# Designing a nanobody against a DUF4406 domain-containing protein

The target is a DUF4406 domain-containing protein from a Chloroflexota bacterium.

Target sequence: MKRVYLATPITSVPETQRQTIVRWCHWYIQNALADKDVFCPAIEYDTRWANGPAQTEDDLIAIRDRSWAKLDSSDELHVLHPDLSTNAAIEFGYAMGLNLEKVVVIAFAEWLKGTLKNYRLRLLMHKSTVEFKSHSLAELGLVSTNH

Starting nanobody, numbered sequentially along the chain: QVQLVESGGGLVQAGGSLRLSCAVSGRTSSITAYGWFRQAPGKEREFVATILRKSGITLYADSVKGRFTISRDTAKNMVFLQMNSLKIEDTALYYCAVVDSWLSGIPTREEDYDYWGQGTQVTVSS

Modelled complex:
């Protein structure tokens, strides 16, 4: 069974967006990754929001080392909106350096304003080994009405 | 299944050098990390060094840091341990090991490793 690291913004977005991302993660795992073994920090992080972000440099080092070991031993990276998270962008860059067999970049149509803003992220997305997907939150039933 | 065969052990004077080799065979495509452990007479087996398969990130036990270097040749399924500035305390049976699972961190514990070699003896004399 293929091993998938599912990376998303977590602490870098407002709480309502984070909740939307978590709901999307559950949908994506069930519908796009049902035949795969998935590690998703955003789902793990629902309990971490009660404990707060990393407090020390040693905490950050431990989180990095665990995440990088996990990515190193993964078959695929699927990354949502690396333009909205420095950690997600770093994980995307690291995965490209590892030559993972598959890298998928996902954006929400409602959050995407044309192309991703970061020039370097766009350059990475044009490599032949990277797949780009756009998902509509409205079509997935994940958008609140504005009223 | 995976088989590991160590070689390169022997007798060496303190301050000398040895290079250990480990040939890895069988179903090697799912290997995620390589490691070296050692066991001195009357002691528990202890971690020496590890290297992650894809990135080549390494970690060393404090007792060997700066003196030992782990490396791998993934195309040949080989792993190596270059041991310099050897001390009498480095005398041990050296084991090669591999991880065949999704990593939860850098693997430094005996229980993190799935397959083991039979070991090669290193003896450091005064």
């Amino acid at each position: 069974m293929k091993r998938v690291y599912l990376a998303t913004p977590i602490t870098s977005v407002p709480e309502t967006q984070r909740q939307t991302i978590v709901r999307w993660c559950h949908w994506y795992i069930q519908n796009a990754l049902a035949d795969k073994d998935v590690f998703c920090p955003a789902i793990e992080y629902d309990t971490r929001w009660a404990n707060g972000p990393a407090q020390t440099e040693d905490d950050l080092i431990a989180i990095r080392d665990r995440s990088w070991a996990k990515l190193d031993s993964s078959d695929e990276l699927h990354v949502l909106h690396p333009d909205l998270s420095t950690n997600a962008a770093i994980e995307f860059g690291y995965a490209m350096g590892l030559n993972l067999e598959k890298v998928v970049v996902i954006a929400f149509a409602e959050w995407l304003k044309g192309t991703l803003k970061n020039y370097r992220l766009r350059l990475l997305m044009h490599k032949s080994t990277v797949e780009f997907k756009s998902h509509s939150l409205a079509e997935l039933g994940l958008v609140s009405t504005n009223h | 299944q995976v088989q590991l065969v160590e070689s390169g052990g022997g007798l060496v004077q303190a301050g000398g050098s040895l290079r250990l080799s480990c040939a890895v065979s069988g179903r090697t495509s799912s290997i995620t990390a390589y490691g070296w452990f050692r066991q001195a007479p009357g002691k528990e087996r202890e971690f020496v060094a590890t290297i992650l398969r894809k990135s080549g990130i390494t970690l060393y036990a404090d007792s060997v840091k700066g003196r030992f270097t782990i490396s791998r040749d993934t195309a040949k399924n080989m792993v190596f341990l270059q041991m310099n500035s050897l001390k009498i305390e480095d005398t041990a049976l050296y084991y090669c090991a591999v991880v065949d699972s999704w990593l939860s961190g850098i693997p430094t514990r005996e229980e993190d490793y799935d397959y083991w070699g039979q070991g090669t003896q290193v003896t450091v004399s005064s």

All structures and binding effects described here are computed rather than measured.

## Design 1

Problem: The nanobody's CDR2 residue Ile57 grazes target Trp68 and Tyr94, while its CDR3 residues Ser104 and Gly105 skim the helix around target Arg66. What do p.Ile57Met, p.Ser104Thr and p.Gly105Ile do?

Solution: The design is predicted to bind worse, so the starting sequence remains the template, the best design so far. The new contacts are still faint, and nanobody Lys54 loses a hydrogen bond to the backbone of target Asp72. The added bulk seems to buy no useful packing.

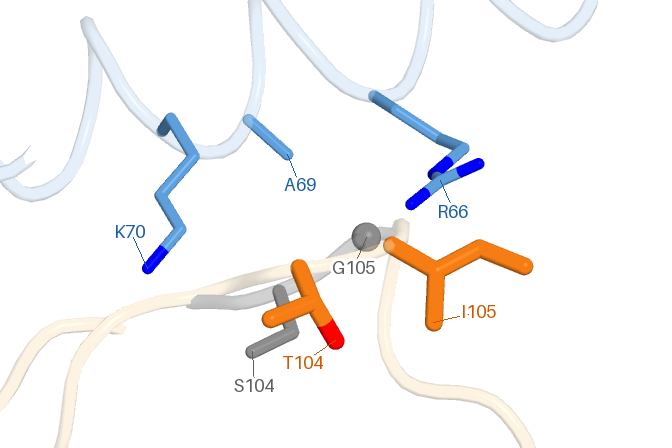
Mutations p.Ser104Thr and p.Gly105Ile, with old side chains in gray, new ones in orange, and target Arg66, Ala69 and Lys70 in blue. Dashes in these pictures mark polar contacts in a single prediction; the description keeps to bonds found in a majority of the models.

## Design 2

Problem: In CDR3, Ser104 brushes target Arg66 and Lys70, while Glu111 and Asp112 make no lasting contact. How do p.Ser104Asp, p.Glu111Ser and p.Asp112Glu fare?

Solution: This design is predicted to bind better and becomes the template. Asp104 packs against target Arg66 and forms a salt bridge with it, while nanobody Ser30 and Asp100 gain bonds to target Arg3. Pairing opposite charges is a plausible cause, though no mutation is tested alone.

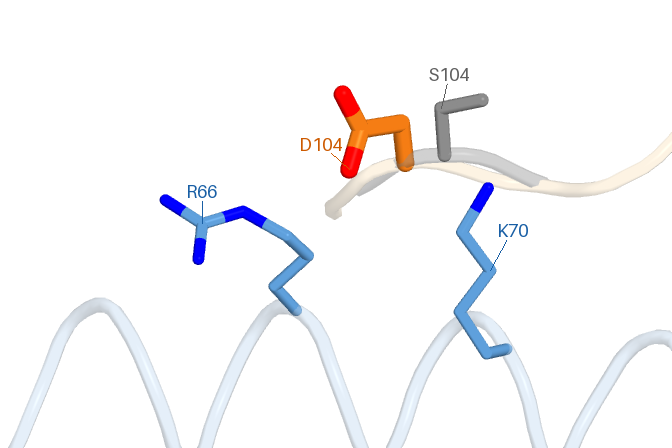
Mutation p.Ser104Asp beside target Arg66 and Lys70.

## Design 3

Problem: The backbones of CDR1 Ser30 and CDR2 Lys54 bond to target Arg3 and Asp72, respectively. CDR3 Trp102 rests against target Arg3, Val4, Asp37, Phe39, Lys70 and Ser74. What follows from p.Ser30Gln, p.Lys54His and p.Trp102Asp?

Solution: It is predicted to bind far worse, and the template stays. No reliable complex emerges. Losing the broad tryptophan ring is the likeliest cause, but the other mutations may contribute.

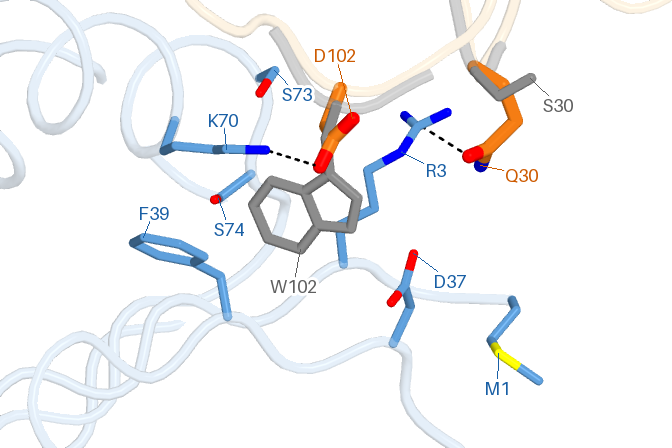
Mutations p.Trp102Asp and p.Ser30Gln with target residues including Arg3, Asp37 and Phe39.

## Design 4

Problem: CDR3 Leu103 lies against target Ala69 and Ser73, hydrogen bonding to the latter through its backbone. What does p.Leu103Phe do alone?

Solution: The mutant is predicted to bind worse, so leucine stays. Phe103 keeps those contacts and its neighbors gain some, but nanobody Asp100 loses its bonds to target Arg3, and nanobody Lys54 its bond to target Asp72. The larger ring may shift how the loops sit.

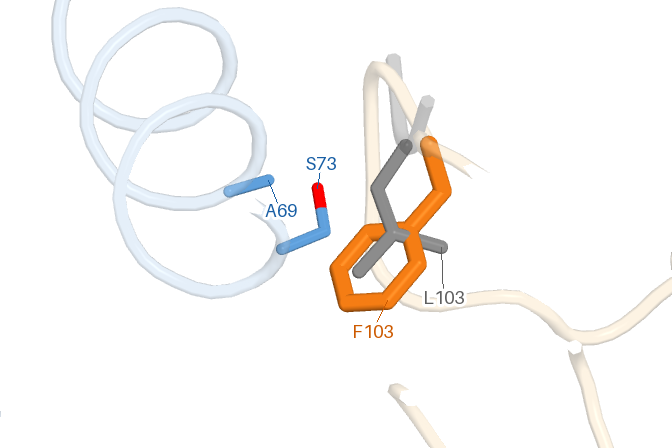
Mutation p.Leu103Phe beside target Ala69 and Ser73.

## Design 5

Problem: CDR2 Ser55 hydrogen bonds to target Asp72 through both backbone and hydroxyl. What is the effect of p.Ser55Asp?

Solution: Predicted binding is far worse, and serine is retained. The nanobody has no dependable placement, probably because a hydrogen bond donor gives way to a negative charge facing another carboxylate.

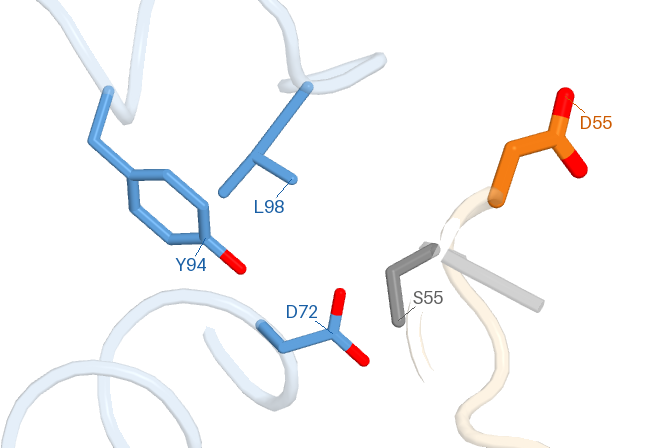
Mutation p.Ser55Asp with target Asp72, Tyr94 and Leu98.

## Design 6

Problem: Nanobody Arg53 grazes target Asp72, the partner of nanobody Ser55, while CDR3 Trp102 packs broadly and hydrogen bonds to target Asp37. What comes of p.Arg53Ser, p.Ser55Tyr and p.Trp102Tyr?

Solution: This combination is predicted to bind far worse and is set aside. Its contacts are too uncertain to read. Keeping position 102 aromatic does not suffice here, though the blame cannot be divided.

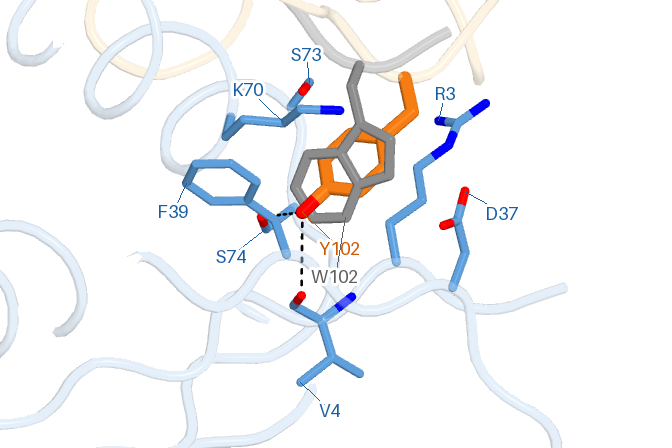
Mutation p.Trp102Tyr among target residues including Arg3, Asp37, Phe39 and Lys70.

## Design 7

Problem: What happens when p.Ser55Tyr alone replaces the nanobody serine that bonds to target Asp72?

Solution: It too is predicted to bind far worse, leaving the template unchanged. Tyr55 keeps the backbone bond and packs against target Tyr94, but the side-chain bond disappears, as do some bonds to target Arg3 and Asp37. The site seems to need a short, well-placed hydroxyl.

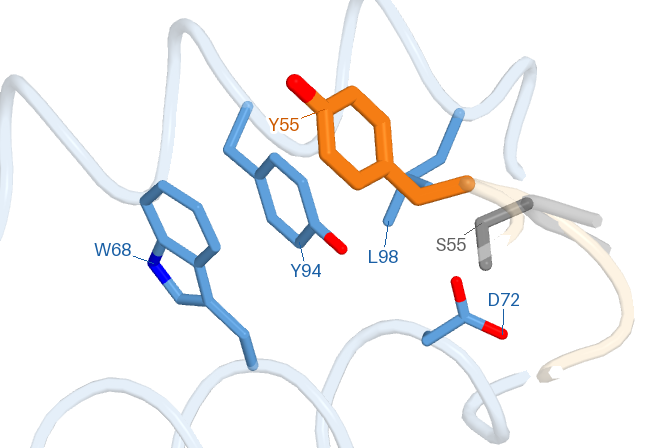
Mutation p.Ser55Tyr with target Trp68, Asp72, Tyr94 and Leu98.

## Design 8

Problem: In CDR3, Asp100 and Asp104 form salt bridges with target Arg3 and Arg66, respectively, and Leu103 covers target Ala69 and Ser73. How does binding respond to p.Asp100Asn, p.Leu103Lys and p.Asp104Thr?

Solution: The design is predicted to bind far worse and is dropped. No convincing arrangement is found. Removing both acids while adding a lysine probably leaves the loop poorly matched to a basic surface.

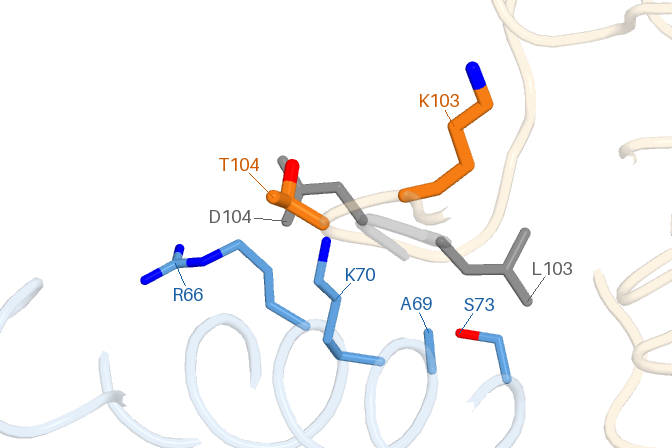
Mutations p.Leu103Lys and p.Asp104Thr near target Arg66, Ala69, Lys70 and Ser73.

## Design 9

Problem: CDR1 Thr32 touches target Ser73, CDR2 Lys54 lies against target Asp72 and Leu100, and CDR3 Trp102 fills the site by target Phe39. What do p.Thr32Gly, p.Lys54Met and p.Trp102Asp bring?

Solution: The template stands, as this design is predicted to bind far worse. Its placement is uncertain. Sharing p.Trp102Asp with design 3 casts suspicion on that mutation without isolating it.

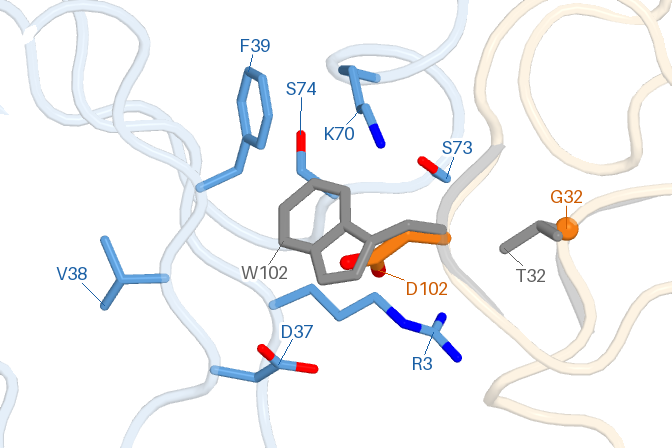
Mutations p.Trp102Asp and p.Thr32Gly, laid onto the template's pose, with target residues including Arg3, Asp37, Phe39 and Ser73.

## Design 10

Problem: Nanobody Trp102 spans strand and helix residues of the target and donates a hydrogen bond to target Asp37. What does p.Trp102Glu do by itself?

Solution: The mutant is predicted to bind far worse, so tryptophan stays. No trustworthy complex results. Glutamate probably sacrifices the ring's packing and hydrogen bond while bringing a like charge near target Asp37.

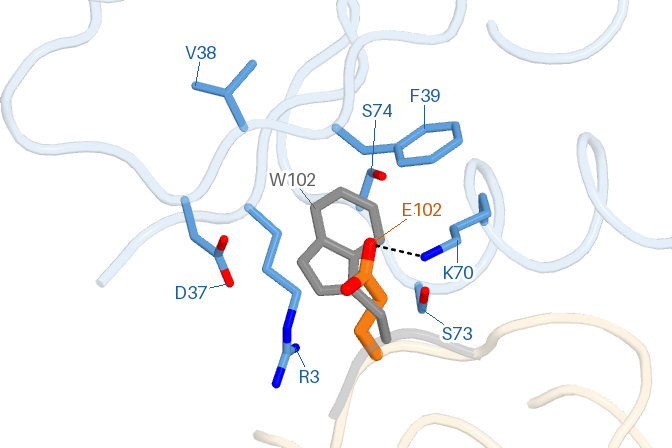
Mutation p.Trp102Glu among target residues including Arg3, Asp37, Phe39 and Lys70.

## Design 11

Problem: Nanobody Thr32, Leu52 and Asp100 contact target Ser73, Asp72 and Arg3, respectively. How do the hydrophobic mutations p.Thr32Leu, p.Leu52Phe and p.Asp100Val fare?

Solution: The result is predicted to bind far worse, and none is kept. Leu32 still meets target Ser73 and Phe52 adds target Ala69, but Val100 cannot form the salt bridge, and nanobody Ser30, Lys54 and Ser55 lose backbone bonds. Extra packing apparently fails to repay these polar losses.

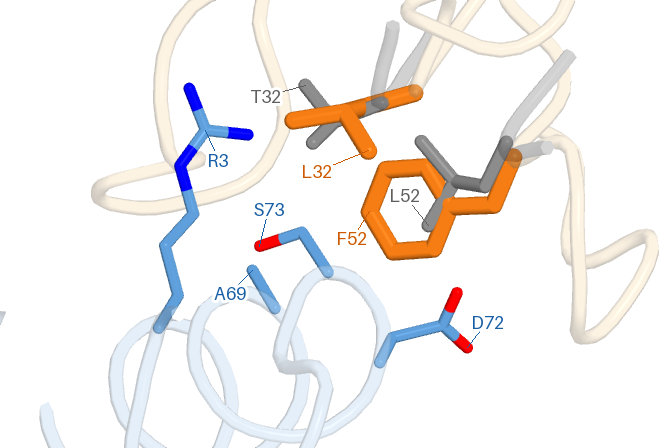
Mutations p.Thr32Leu and p.Leu52Phe with target Arg3, Ala69, Asp72 and Ser73.

## Design 12

Problem: CDR2 Leu52 leans on target Asp72, while in CDR3 Asp104 pairs with target Arg66 and Gly105 skims the same helix. What follows from p.Leu52Lys, p.Asp104Ala and p.Gly105Thr?

Solution: Binding is predicted to be far worse, and the template holds. The complex is too uncertain to inspect. Alanine cannot keep the salt bridge, which may matter, but the other mutations could share responsibility.

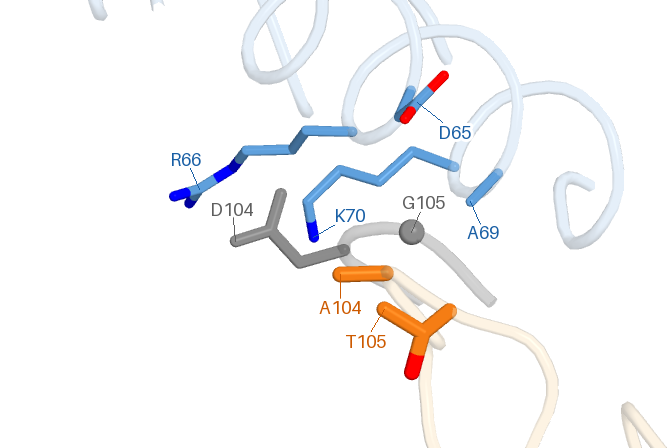
Mutations p.Asp104Ala and p.Gly105Thr beside target Asp65, Arg66, Ala69 and Lys70.

## Design 13

Problem: CDR2 Ile57 makes only glancing contact with target Tyr94. What is the effect of p.Ile57Arg?

Solution: The mutant is predicted to bind better and takes over as template. Arg57 lightly touches target Trp68, Asp72 and Tyr94, while nanobody Lys54 loses its backbone bond to target Asp72. These contacts hardly explain the gain, though a positive charge near that aspartate may help.

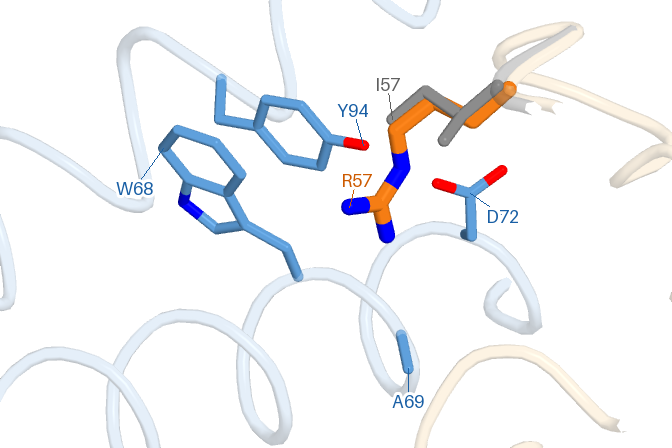
Mutation p.Ile57Arg with target Trp68, Ala69, Asp72 and Tyr94.

## Design 14

Problem: Nanobody Ser55 bonds to target Asp72, while CDR3 Leu103 presses on target Ala69 and neighboring Gly105 grazes it. What do p.Ser55Thr, p.Leu103Phe and p.Gly105Leu do?

Solution: This design is predicted to bind far worse and is discarded. It finds no reliable position on the target. Every mutation adds bulk, so crowding against the helix is plausible, even though threonine retains a hydroxyl.

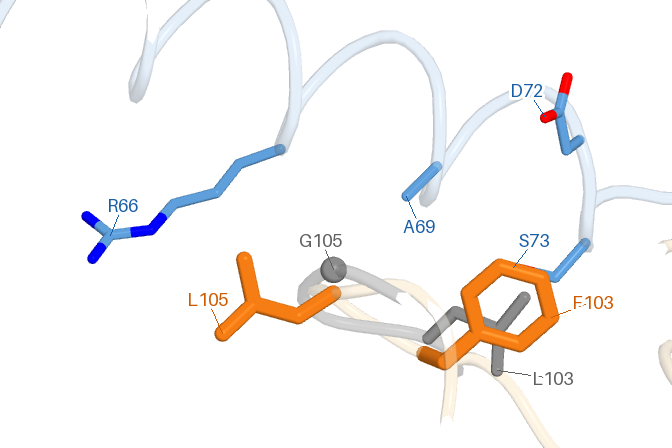
Mutations p.Leu103Phe and p.Gly105Leu near target Arg66, Ala69, Asp72 and Ser73.

## Design 15

Problem: Nanobody Ser30 and Asp100 both bond to target Arg3, and nanobody Arg57 sits near target Asp72. What comes of p.Ser30Phe, p.Arg57Leu and p.Asp100Glu?

Solution: It is predicted to bind worse, so the template remains. Phe30 and Leu57 make no lasting contact, and Glu100 keeps the backbone bond but loses the salt bridge. Side-chain length may matter at 100, though losing Arg57 could also account for the decline.

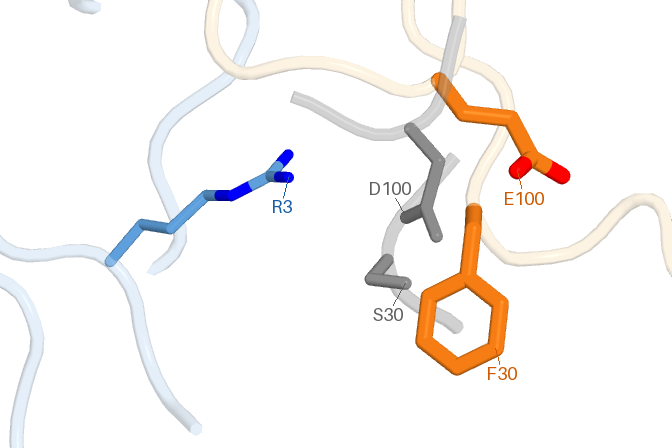
Mutations p.Asp100Glu and p.Ser30Phe around target Arg3.

## Design 16

Problem: Nanobody Ser30 bonds to target Arg3, while in CDR3 Leu103 covers target Ala69 and Ser73 and Asp104 pairs with target Arg66. How do p.Ser30Arg, p.Leu103Phe and p.Asp104Phe fare?

Solution: The combination is predicted to bind far worse and is not adopted. Arg30 gains a salt bridge to target Asp75 but approaches the like charge of target Arg3. Phe103 packs much as leucine does, and Phe104 lies against target Phe39, Arg66 and Lys70 with no salt bridge. Poorer charge matching may outweigh the new contacts.

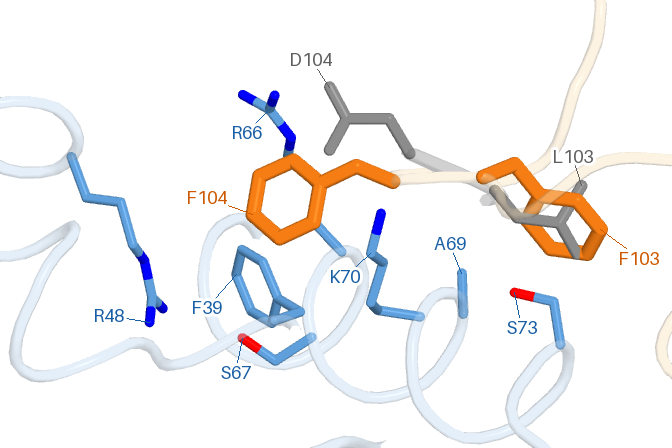
Mutations p.Leu103Phe and p.Asp104Phe with target residues including Phe39, Arg66, Ala69 and Lys70.

## Design 17

Problem: In CDR3, Leu103 rests on target Ala69 and Ser73, Gly105 brushes target Ala69, and Ile106 has no stable contact. What do p.Leu103Ile, p.Gly105Thr and p.Ile106Leu bring?

Solution: The design is predicted to bind better and becomes the template. Ile103 still packs against target Ala69 and bonds to target Ser73, while Thr105 and Leu106 stay peripheral. Nanobody Thr32 and Lys54 gain hydrogen bonds to target Arg3 and Ser74, respectively, though nanobody Asp100 loses its backbone bond. The local contacts do not explain the improvement, which may reflect a subtle reseating of the loops.

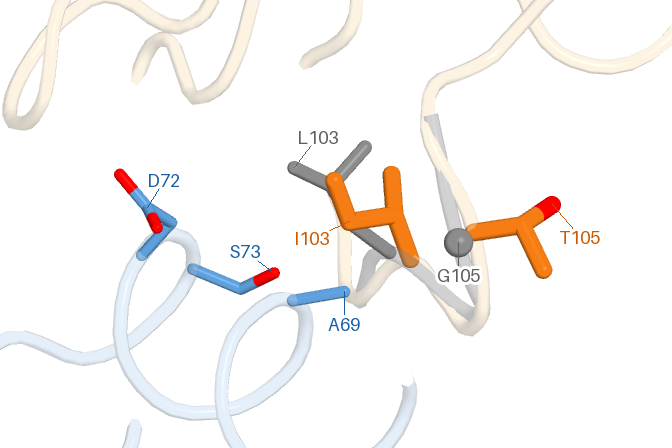
Mutations p.Leu103Ile and p.Gly105Thr beside target Ala69, Asp72 and Ser73.

## What this target wants

Design 17 is the best overall and is predicted to bind far better than the start. It carries p.Ile57Arg, p.Leu103Ile, p.Ser104Asp, p.Gly105Thr, p.Ile106Leu, p.Glu111Ser and p.Asp112Glu.

Final nanobody: QVQLVESGGGLVQAGGSLRLSCAVSGRTSSITAYGWFRQAPGKEREFVATILRKSGRTLYADSVKGRFTISRDTAKNMVFLQMNSLKIEDTALYYCAVVDSWIDTLPTRESEYDYWGQGTQVTVSS

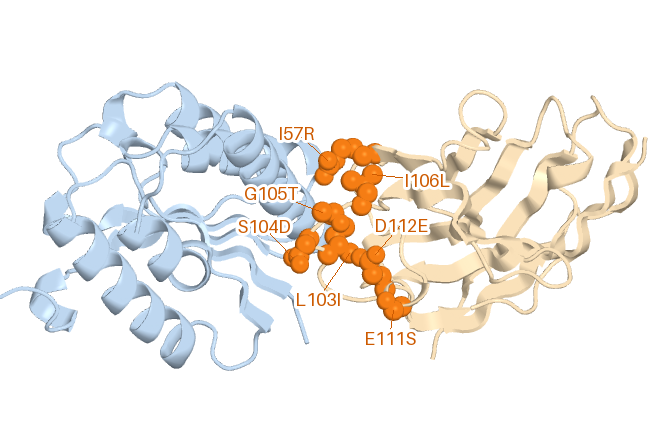
The final complex, with the target in pale blue, the nanobody in pale orange, and side chains that differ from the start as orange spheres.

The predictions most clearly favor two nanobody anchors: tryptophan at 102, packed among target Arg3, Phe39 and Lys70 and bonded to target Asp37, and serine at 55, bonded to target Asp72.

Around them, they favor complementary charges. In the final model, nanobody Arg57 forms a salt bridge with target Asp72, nanobody Asp100 with target Arg3, and nanobody Asp104 with target Arg66 and Lys70, although only the arginine is tested alone. Position 103 suits a medium aliphatic side chain against target Ala69. Nanobody Ser30, Thr32, Leu52 and Lys54 supply supporting contacts, and no design that alters them is predicted to improve.

The predictions disfavor acids at 55 or 102, aromatic rings at 55 or 103, and combinations that trade salt bridges for hydrophobic bulk.